Side-chain replacements in a minibinder against a DUF2971 protein

The target is a DUF2971 domain-containing protein from Betaproteobacteria, modelled with the sequence: MYHYTTMAGALGIISSKQIWATHIKYLNDSMEFELAKTVGVEVAESLHKSSNSNVDRKLWSEIANGIRAAGINICVASFSENGDLLSQWRGYASPGGCSLGFDHEFLSSVAAVDSWRFLPCIYEPDEQRELMRDILLEVFEVNTRLVSEGEYNDFNGGDAAARMNQLAGIFKDRSFAEEREWRLLSRPLMNTHDAFKLRPGASTLVPYFEKDLLNAQGAMLLRHVVAAPTPHPDLSCSSLRQLLVKYGYRNEPELGSSNIPFRNW

The starting design is a minibinder of 77 residues: MSRVEKADYFSFKQNSTDEELNREYQRKFEQIRADFKKEGAYFLSEGDEEKLEQAYQNFLFDLTFLLAEYKEEARER

Modelled complex:
Amino acid sequence: MYHYTTMAGALGIISSKQIWATHIKYLNDSMEFELAKTVGVEVAESLHKSSNSNVDRKLWSEIANGIRAAGINICVASFSENGDLLSQWRGYASPGGCSLGFDHEFLSSVAAVDSWRFLPCIYEPDEQRELMRDILLEVFEVNTRLVSEGEYNDFNGGDAAARMNQLAGIFKDRSFAEEREWRLLSRPLMNTHDAFKLRPGASTLVPYFEKDLLNAQGAMLLRHVVAAPTPHPDLSCSSLRQLLVKYGYRNEPELGSSNIPFRNW
Amino acid sequence: MSRVEKADYFSFKQNSTDEELNREYQRKFEQIRADFKKEGAYFLSEGDEEKLEQAYQNFLFDLTFLLAEYKEEARER
């Protein structure tokens, strides 16, 4: 699993053993939230149309309205299954940089430390709709049970909105499927949370969360480093090796360079 | 509850039947709900509305990704 970054980002990650999880609305691909919202509304409206009672139709209308009004409060850090993709080099490591490779088991343990998730993105529209349908049916079923038990919660679409919002963290447009992306997903963040931080971006401030890239034993298990395409591949690898040795990395990680020819992007 | 224990919500036994997988999903669902009820009752008794709301949002998060993980496990079998 590979995180693409600049040399400044690689320096930051290796020296601090932390990664920055960016608020999902501020990712380079800002359409992801709208994708999940679109899927959620379509599914809820379909279930509304197929309902046999006015009570059920009202509940599905409240679900659809809750999803339409939804905000988002999840931060993510992105990893690709491939450590040498041109699209990733252009998007995240220009000019220069590297991809940092970690095992799936390590990243799963990193997520577990703070009760985050490490999950693959869902690209296929039918899979997105099926999962959204199952989520919204579960919301509906739980509310119906609580009403029958006299424990009625305010079923105003807020639970459906929250759960759709969290699915937005793993829904991605099928045009990006070659990335085979996985994400570290934060728990829901309140903007008053101490871990909520901001950094300058190109035209806006960018909200993020500093995530320790540490397992339960307090170690960052870095397996591979791939230097980005560069006119100076020997110097790039030499400087990365020096950085790794400085921070206690010897025979692991494995260090290499991209097979993609350098071009000025 | 330790961070490691909460992560166990999402780990499914590999070589199980579809029926065993579904039973494991249902058990995890009820465990998540029970853990929230306990944590929620504590924050409610303390009058800590902010932590109660955070616990509720975490509960919804856990249910969402339990179901997502269950569906992925079922699809892979």
């Amino acid at each position: 699993m590979y995180h693409y970054t600049t040399m400044a980002g690689a320096l930051g990650i290796i020296s601090s053993k932390q990664i920055w999880a960016t608020h999902i609305k501020y990712l380079n691909d800002s359409m992801e939230f709208e994708l999940a919202k679109t899927v959620g509304v379509e599914v809820a409206e379909s279930l509304h149309k197929s309902s046999n009672s006015n009570v059920d139709r009202k509940l599905w209308s409240e679900i659809a309205n809750g999803i339409r009004a939804a905000g988002i409060n999840i931060c993510v850090a992105s990893f690709s299954e491939n450590g040498d993709l041109l699209s990733q080099w252009r998007g995240y490591a220009s000019p220069g940089g590297c991809s940092l490779g970690f095992d799936h088991e390590f990243l799963s343990s990193v997520a577990a430390v703070d009760s985050w998730r490490f999950l693959p993105c869902i690209y296929e529209p039918d899979e997105q709709r099926e999962l959204m349908r199952d989520i919204l049916l579960e919301v509906f079923e739980v509310n119906t049970r609580l009403v029958s038990e006299g424990e009625y919660n305010d079923f105003n679409g807020g639970d459906a909105a929250a759960r759709m919002n969290q699915l937005a963290g793993i829904f991605k447009d099928r045009s990006f499927a070659e990335e085979r992306e996985w994400r570290l997903l934060s728990r829901p963040l309140m903007n008053t949370h101490d871990a909520f931080k901001l950094r300058p971006g190109a035209s806006t401030l960018v909200p993020y969360f500093e995530k320790d890239l540490l397992n339960a034993q307090g170690a960052m298990l870095l397996r591979h480093v791939v230097a980005a395409p560069t006119p100076h591949p020997d110097l790039s690898c030499s400087s990365l090796r020096q950085l790794l040795v400085k921070y206690g990395y010897r025979n692991e990680p494995e260090l290499g360079s991209s097979n993609i020819p350098f071009r000025n992007w | 509850m330790s961070r490691v224990e909460k992560a166990d919500y999402f780990s499914f036994k590999q070589n199980s039947t579809d029926e065993e997988l579904n039973r494991e999903y249902q058990r995890k669902f009820e465990q998540i709900r029970a853990d929230f009820k306990k944590e929620g009752a504590y924050f409610l008794s303390e009058g800590d509305e902010e932590k109660l709301e955070q616990a509720y949002q975490n509960f919804l998060f856990d249910l969402t990704f339990l179901l997502a993980e269950y569906k992925e496990e079922a699809r892979e079998r």

All structures and effects on binding described here are computed predictions, and none is a laboratory measurement.

The first mutant carries Ala7→Glu in helix 1 of the binder, and predicted binding is essentially unchanged. Ala7 only grazes target Ala112, and the glutamate finds no lasting partner, so there appears to be little to gain or lose here. The starting design remains the current lead.

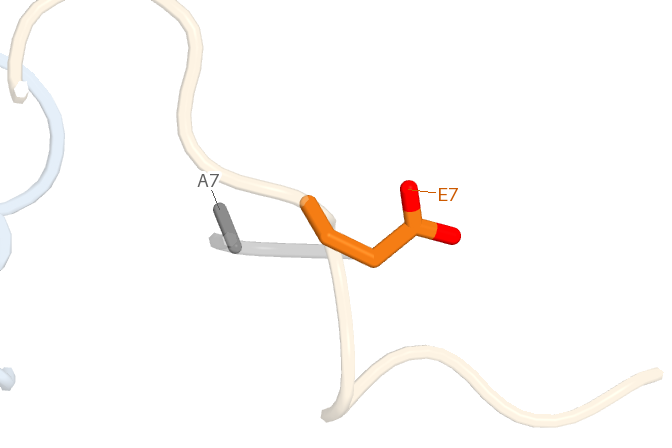
Ala7→Glu, with the earlier binder superposed on the new pose, the old side chain gray and the new one orange; target residues, blue in the close-ups, are too distant to appear here. Throughout, dashed lines are the polar contacts of just the one model drawn; the discussion ignores those that don't recur across predictions.

With Arg3→Pro and Lys71→Leu together, computed binding goes down. Each replacement removes a salt bridge. In helix 1, proline still touches target Val113 but loses the arginine's pairing with Asp114; in helix 3, leucine lies against target Asp134 without complementing its charge. Either loss could be responsible, as could proline's tendency to disturb a helix, and neither replacement is kept.

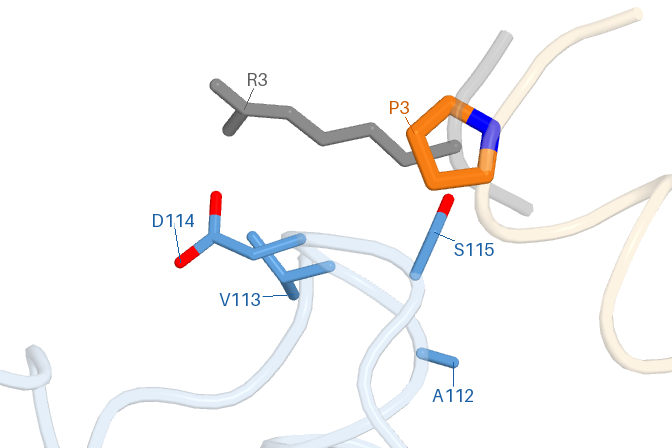
Arg3→Pro beside target Ala112, Val113, Asp114 and Ser115.

The mutant combining Gln54→Asp and Asn58→Glu in helix 3 ranks far worse than the current lead. Gln54 hydrogen-bonds to the backbone of target Pro188, whereas the shorter aspartate, which lacks a side-chain donor, makes no stable contact. Glu58 gains a salt bridge to target Arg187, but the binder shifts its position. The new ion pair apparently cannot offset the other changes, although the two replacements cannot be judged separately.

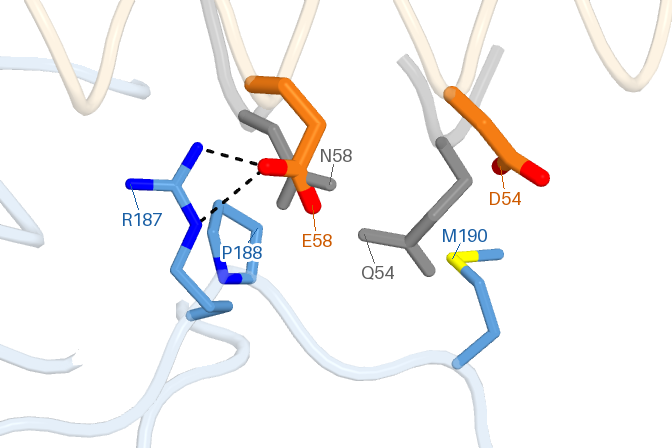
Gln54→Asp and Asn58→Glu with target Arg187, Pro188 and Met190.

Tyr56→Thr, also in helix 3, gives a far poorer predicted binder, which can no longer be placed reliably on the target. The tyrosine only brushes target Asp159, so its contacts do not explain an effect this large. It may support the binder's own fold, which a small, β-branched residue would do less well.

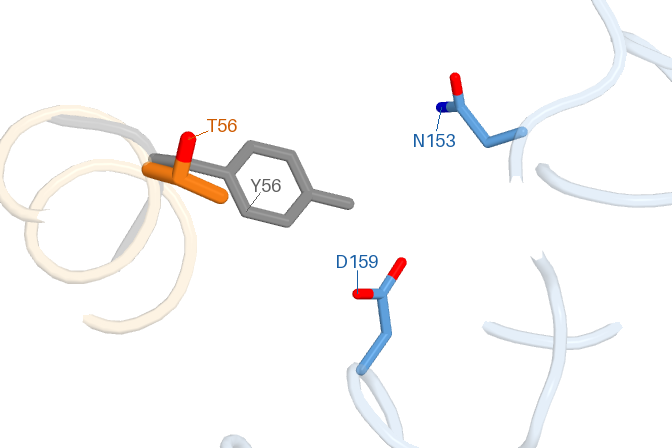
Tyr56→Thr, superposed on the earlier pose, near target Asn153 and Asp159.

Predicted binding is greatly reduced by Phe10→Arg with Phe61→Tyr, and the arrangement of the complex becomes uncertain. In the current lead, Phe10 reaches from a loop to target Arg117, while Phe61 of helix 3 nestles among target Arg117, Gln166, Ser186, Arg187 and Pro188. An arginine at position 10 could be repelled by Arg117, and an added hydroxyl at 61 may not fit so enclosed a site. Either could account for the result.

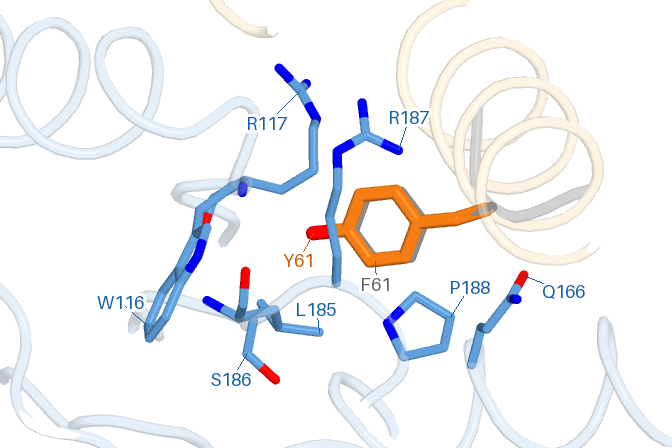
Phe61→Tyr, superposed on the earlier pose, among target residues including Arg117, Gln166, Arg187 and Pro188.

Glu72→Arg, toward the end of helix 3, is predicted to be advantageous. The glutamate sits close to the like-charged target Glu127, whereas the arginine rests against target Pro120. Binder Thr64 and Lys71 also gain packing against target Gln166 and Glu130, respectively. Relief of charge repulsion is a plausible cause, and this mutant becomes the current lead.

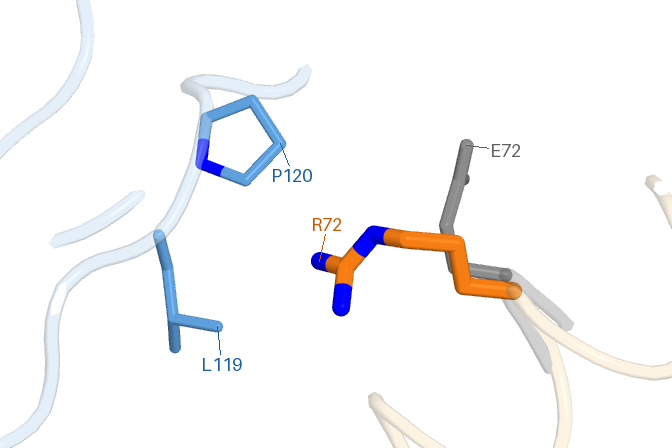
Glu72→Arg beside target Leu119 and Pro120.

When Arg3→Leu and Arg72→Ala are made in this background, computed binding goes up. Arg3 already lacks a stable partner in the current lead, and neither new side chain has one, so local contacts do not explain the gain. The binder repositions: its Met1 meets target Leu146 and Glu151, and its Lys6 meets Leu146, while its Phe10 leaves target Arg117 and its Tyr25 and Phe29 leave target Glu138. Neither replacement can be credited alone, but the result fits the idea that losing the acid at position 72 matters more than gaining arginine. Both are carried forward in the current lead.

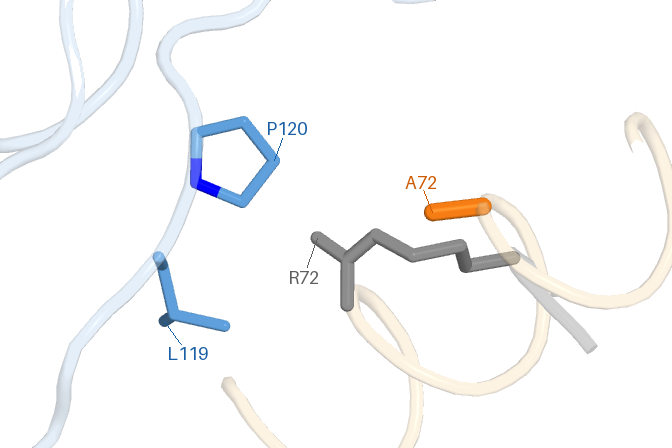
Arg72→Ala with target Leu119 and Pro120.

Lys71→Ser is predicted to be tolerated, without any gain. The lysine forms salt bridges with target Glu130 and Asp134, whereas serine scarcely reaches target Leu131 and Asp134. These bridges seem to contribute little, as is common for ion pairs that compete with water. The lead retains lysine.

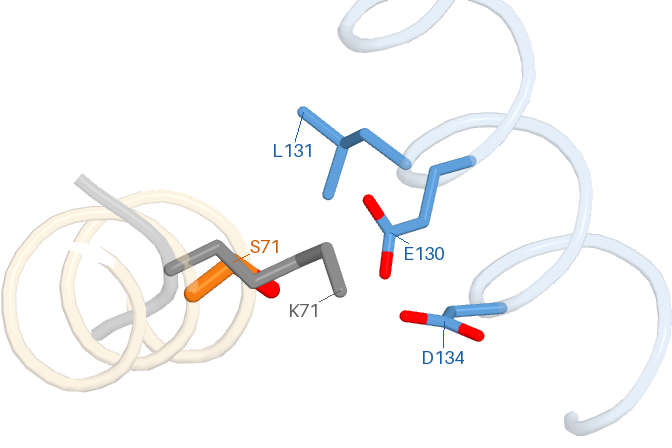
Lys71→Ser opposite target Glu130, Leu131 and Asp134.

The Asn58→Asp mutant ranks about level with the current lead and is not adopted. Aspartate preserves the asparagine's packing against target Arg187 and adds a salt bridge to it. That arginine already pairs with binder Asp62, which may leave little for a second acid to contribute.

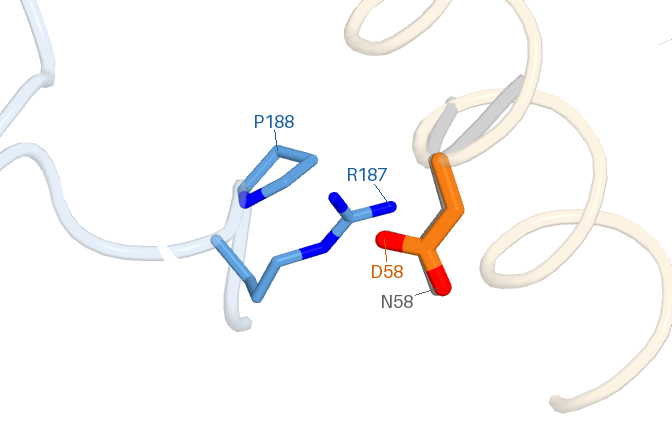
Asn58→Asp next to target Arg187 and Pro188.

Combining Asn58→Val with Leu60→Gly is predicted to be damaging. Valine maintains the contact with target Arg187, but glycine gives up the leucine's packing against target Asp159 and Arg163, offering only a backbone hydrogen bond to the latter. Further along helix 3, Thr64, Leu67 and Ala68 also lose packing contacts. Glycine, which both removes nonpolar surface and loosens helices, is the likelier cause, although it is not tested alone.

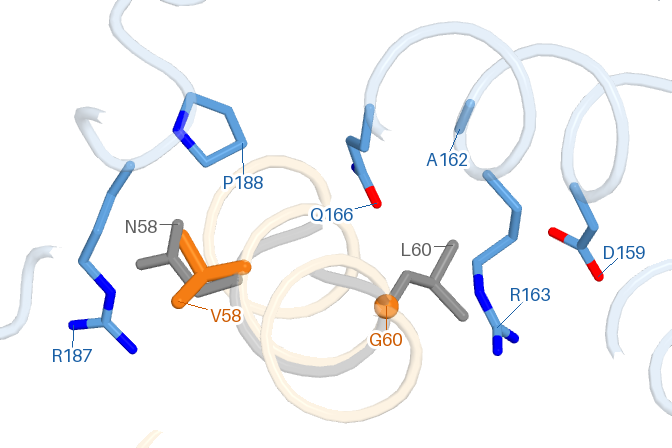
Leu60→Gly and Asn58→Val with target residues including Asp159, Arg163 and Arg187.

Lys71→Tyr leaves predicted binding about unchanged. The ring lies across target Glu130, Leu131 and Asp134, and a hydrogen bond to Asp134 takes the place of the salt bridges, while binder Leu67 and Ala68 lose some packing. Position 71 thus seems to accept a large side chain as readily as a small one, and the lead stays as it is.

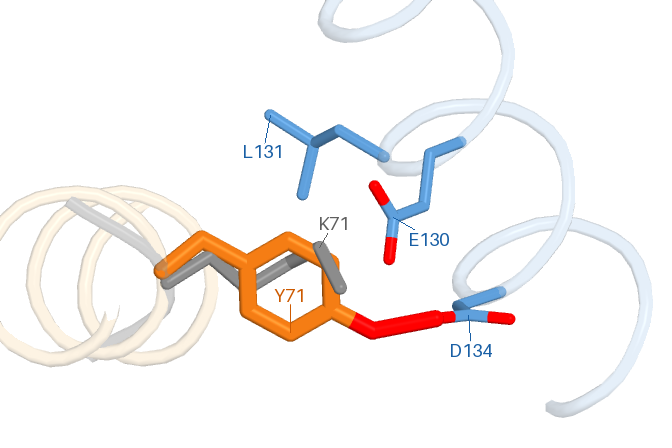
Lys71→Tyr alongside target Glu130, Leu131 and Asp134.

With Thr64→Tyr, in the middle of helix 3, computed binding goes down sharply. Threonine fits against target Ile135, Gln166 and Leu167 and hydrogen-bonds to Arg163 and Gln166. Tyrosine extends to target Ile170 and bonds to the backbone of Gln166, but loses the bond to Arg163. Its neighbours Phe65 and Ala68 also part from target Ile170 and Leu131, respectively, suggesting that the ring is too bulky for this site.

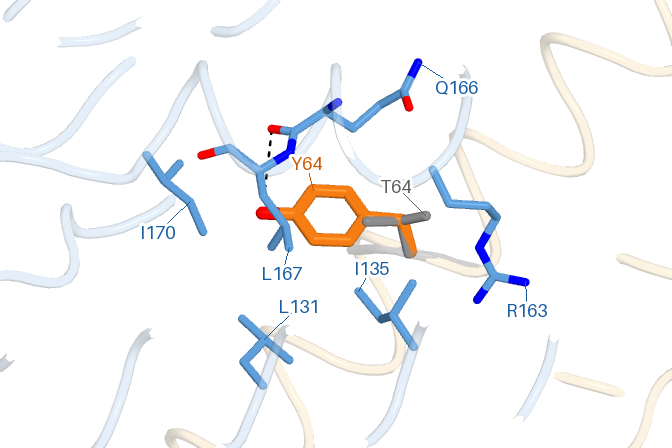
Thr64→Tyr among target Leu131, Ile135, Arg163, Gln166, Leu167 and Ile170.

A mutant bearing Phe10→Ser and Lys71→Asn ranks much the same as the current lead. Binder Phe10 now lies against target Glu138 and Val142, and serine keeps only a faint contact with Val142. Asn71 hydrogen-bonds to target Asp134 in place of the lysine's salt bridges. Neither original side chain appears essential in this pose, but the pair is not carried forward.

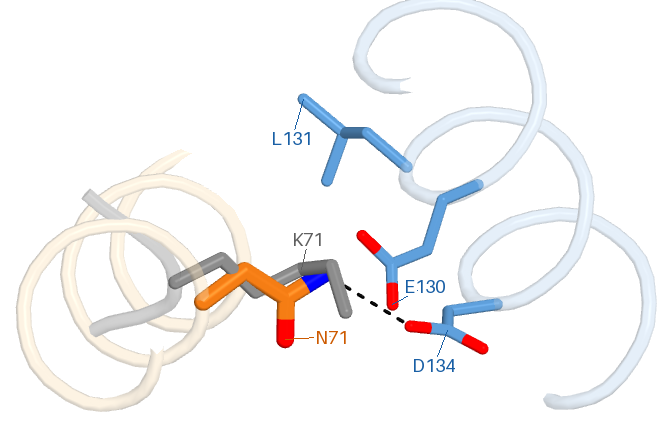
Lys71→Asn facing target Glu130, Leu131 and Asp134.

Pairing Phe10→Ser with Leu63→Gln has no clear effect on computed binding, so the lead stands. At position 63 in helix 3, both leucine and glutamine make only glancing contact with target Arg163. The packing of Phe10 is lost again, but binder Lys13 gains contacts with target Asp134 and Glu138, which may compensate.

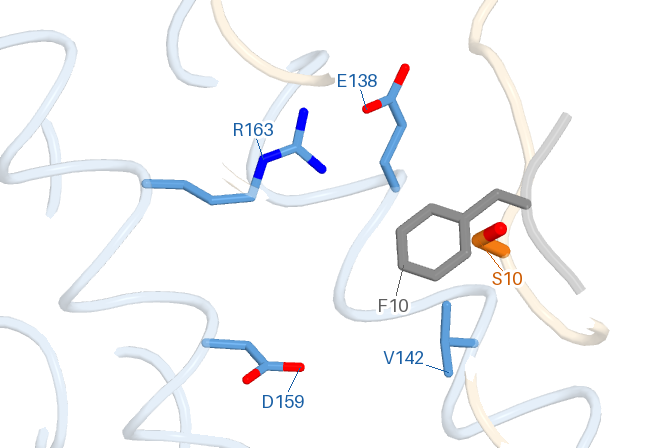
Phe10→Ser near target Glu138, Val142, Asp159 and Arg163.

Asp8→Glu in helix 1 is predicted to be neutral and is not retained. Both acids lie at the limit of contact with target Arg145, so the extra methylene group evidently brings no useful interaction.

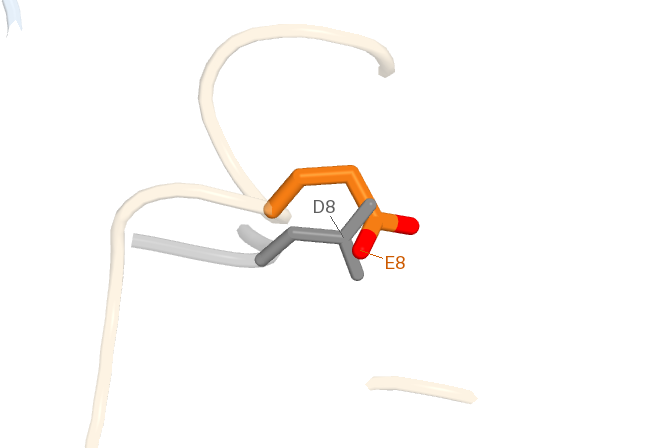
Asp8→Glu, with no target residue near enough to be shown.

Phe10→Gln with Asn58→Ser yields a predicted binder comparable to the current lead, which is kept. Glutamine trades the ring's packing for marginal contacts with target Glu138, Val142, Arg145 and Arg163, while Ser58 engages target Arg187 through a backbone hydrogen bond. Both positions appear able to accept neutral polar residues.

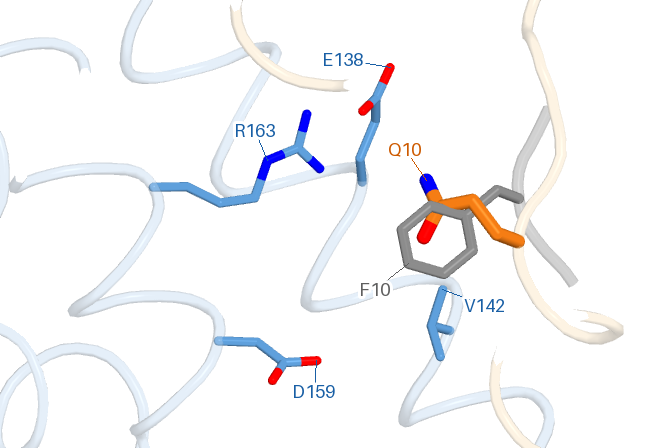
Phe10→Gln with target Glu138, Val142, Asp159 and Arg163.

After Tyr9→His in helix 1, predicted binding is about the same, and the lead keeps its tyrosine. Histidine preserves the backbone hydrogen bond to target Arg145, the packing against Arg145 and Leu146, and the hydrogen bond to Glu149, losing only the packing against Glu149. A smaller polar ring can apparently do much the same job.

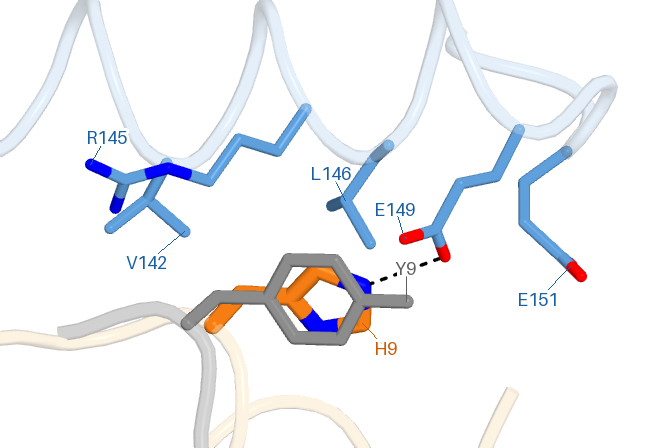
Tyr9→His beside target Val142, Arg145, Leu146, Glu149 and Glu151.

The best design overall differs from the start by Arg3→Leu and Glu72→Ala. It ranks far better than the starting design, and its interface is predicted with confidence. Its sequence is: MSLVEKADYFSFKQNSTDEELNREYQRKFEQIRADFKKEGAYFLSEGDEEKLEQAYQNFLFDLTFLLAEYKAEARER

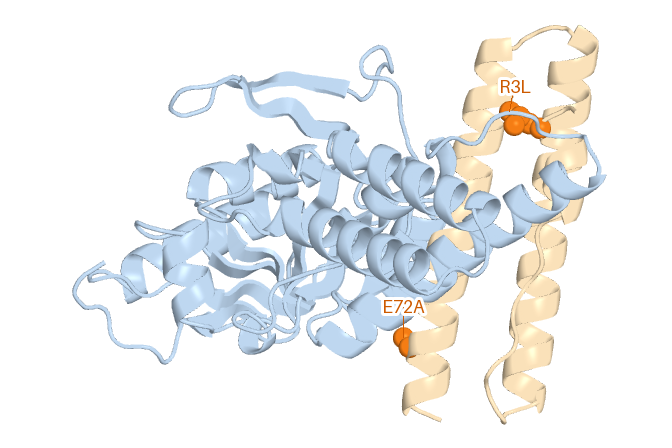
The final complex, with the target pale blue, the binder pale orange and the replaced side chains Leu3 and Ala72 as orange spheres.

The predictions favor an interface carried by helix 3 of the binder. Its centre has a phenylalanine at 61, lodged between target Arg117, Gln166 and residues 185 to 188, and a compact hydrogen-bonding threonine at 64, facing target Arg163 and Gln166. Tyr56 and Leu60, both against target Asp159, and Gln54, bonded to the backbone of target Pro188, are also worth keeping, although the evidence for positions 54, 60 and 61 comes from double mutants. Binder Phe65, Leu67 and Ala68 add nonpolar packing, Asp62 and Glu69 pair with target arginines, and Arg75 pairs with target glutamates; these roles rest on modelled contacts alone.

The periphery is more permissive. In the final pose, binder position 9 accepts tyrosine or histidine, and positions 10, 58 and 71 accept several polar residues, with salt bridges gained at 58 or lost at 71 making little predicted difference. The models disfavor an acid at 72 near target Glu127, a bulky ring at 64 and threonine at 56. Less certainly, because each is tested only with a second replacement, they also argue against proline at 3, aspartate at 54, glycine at 60 and tyrosine at 61.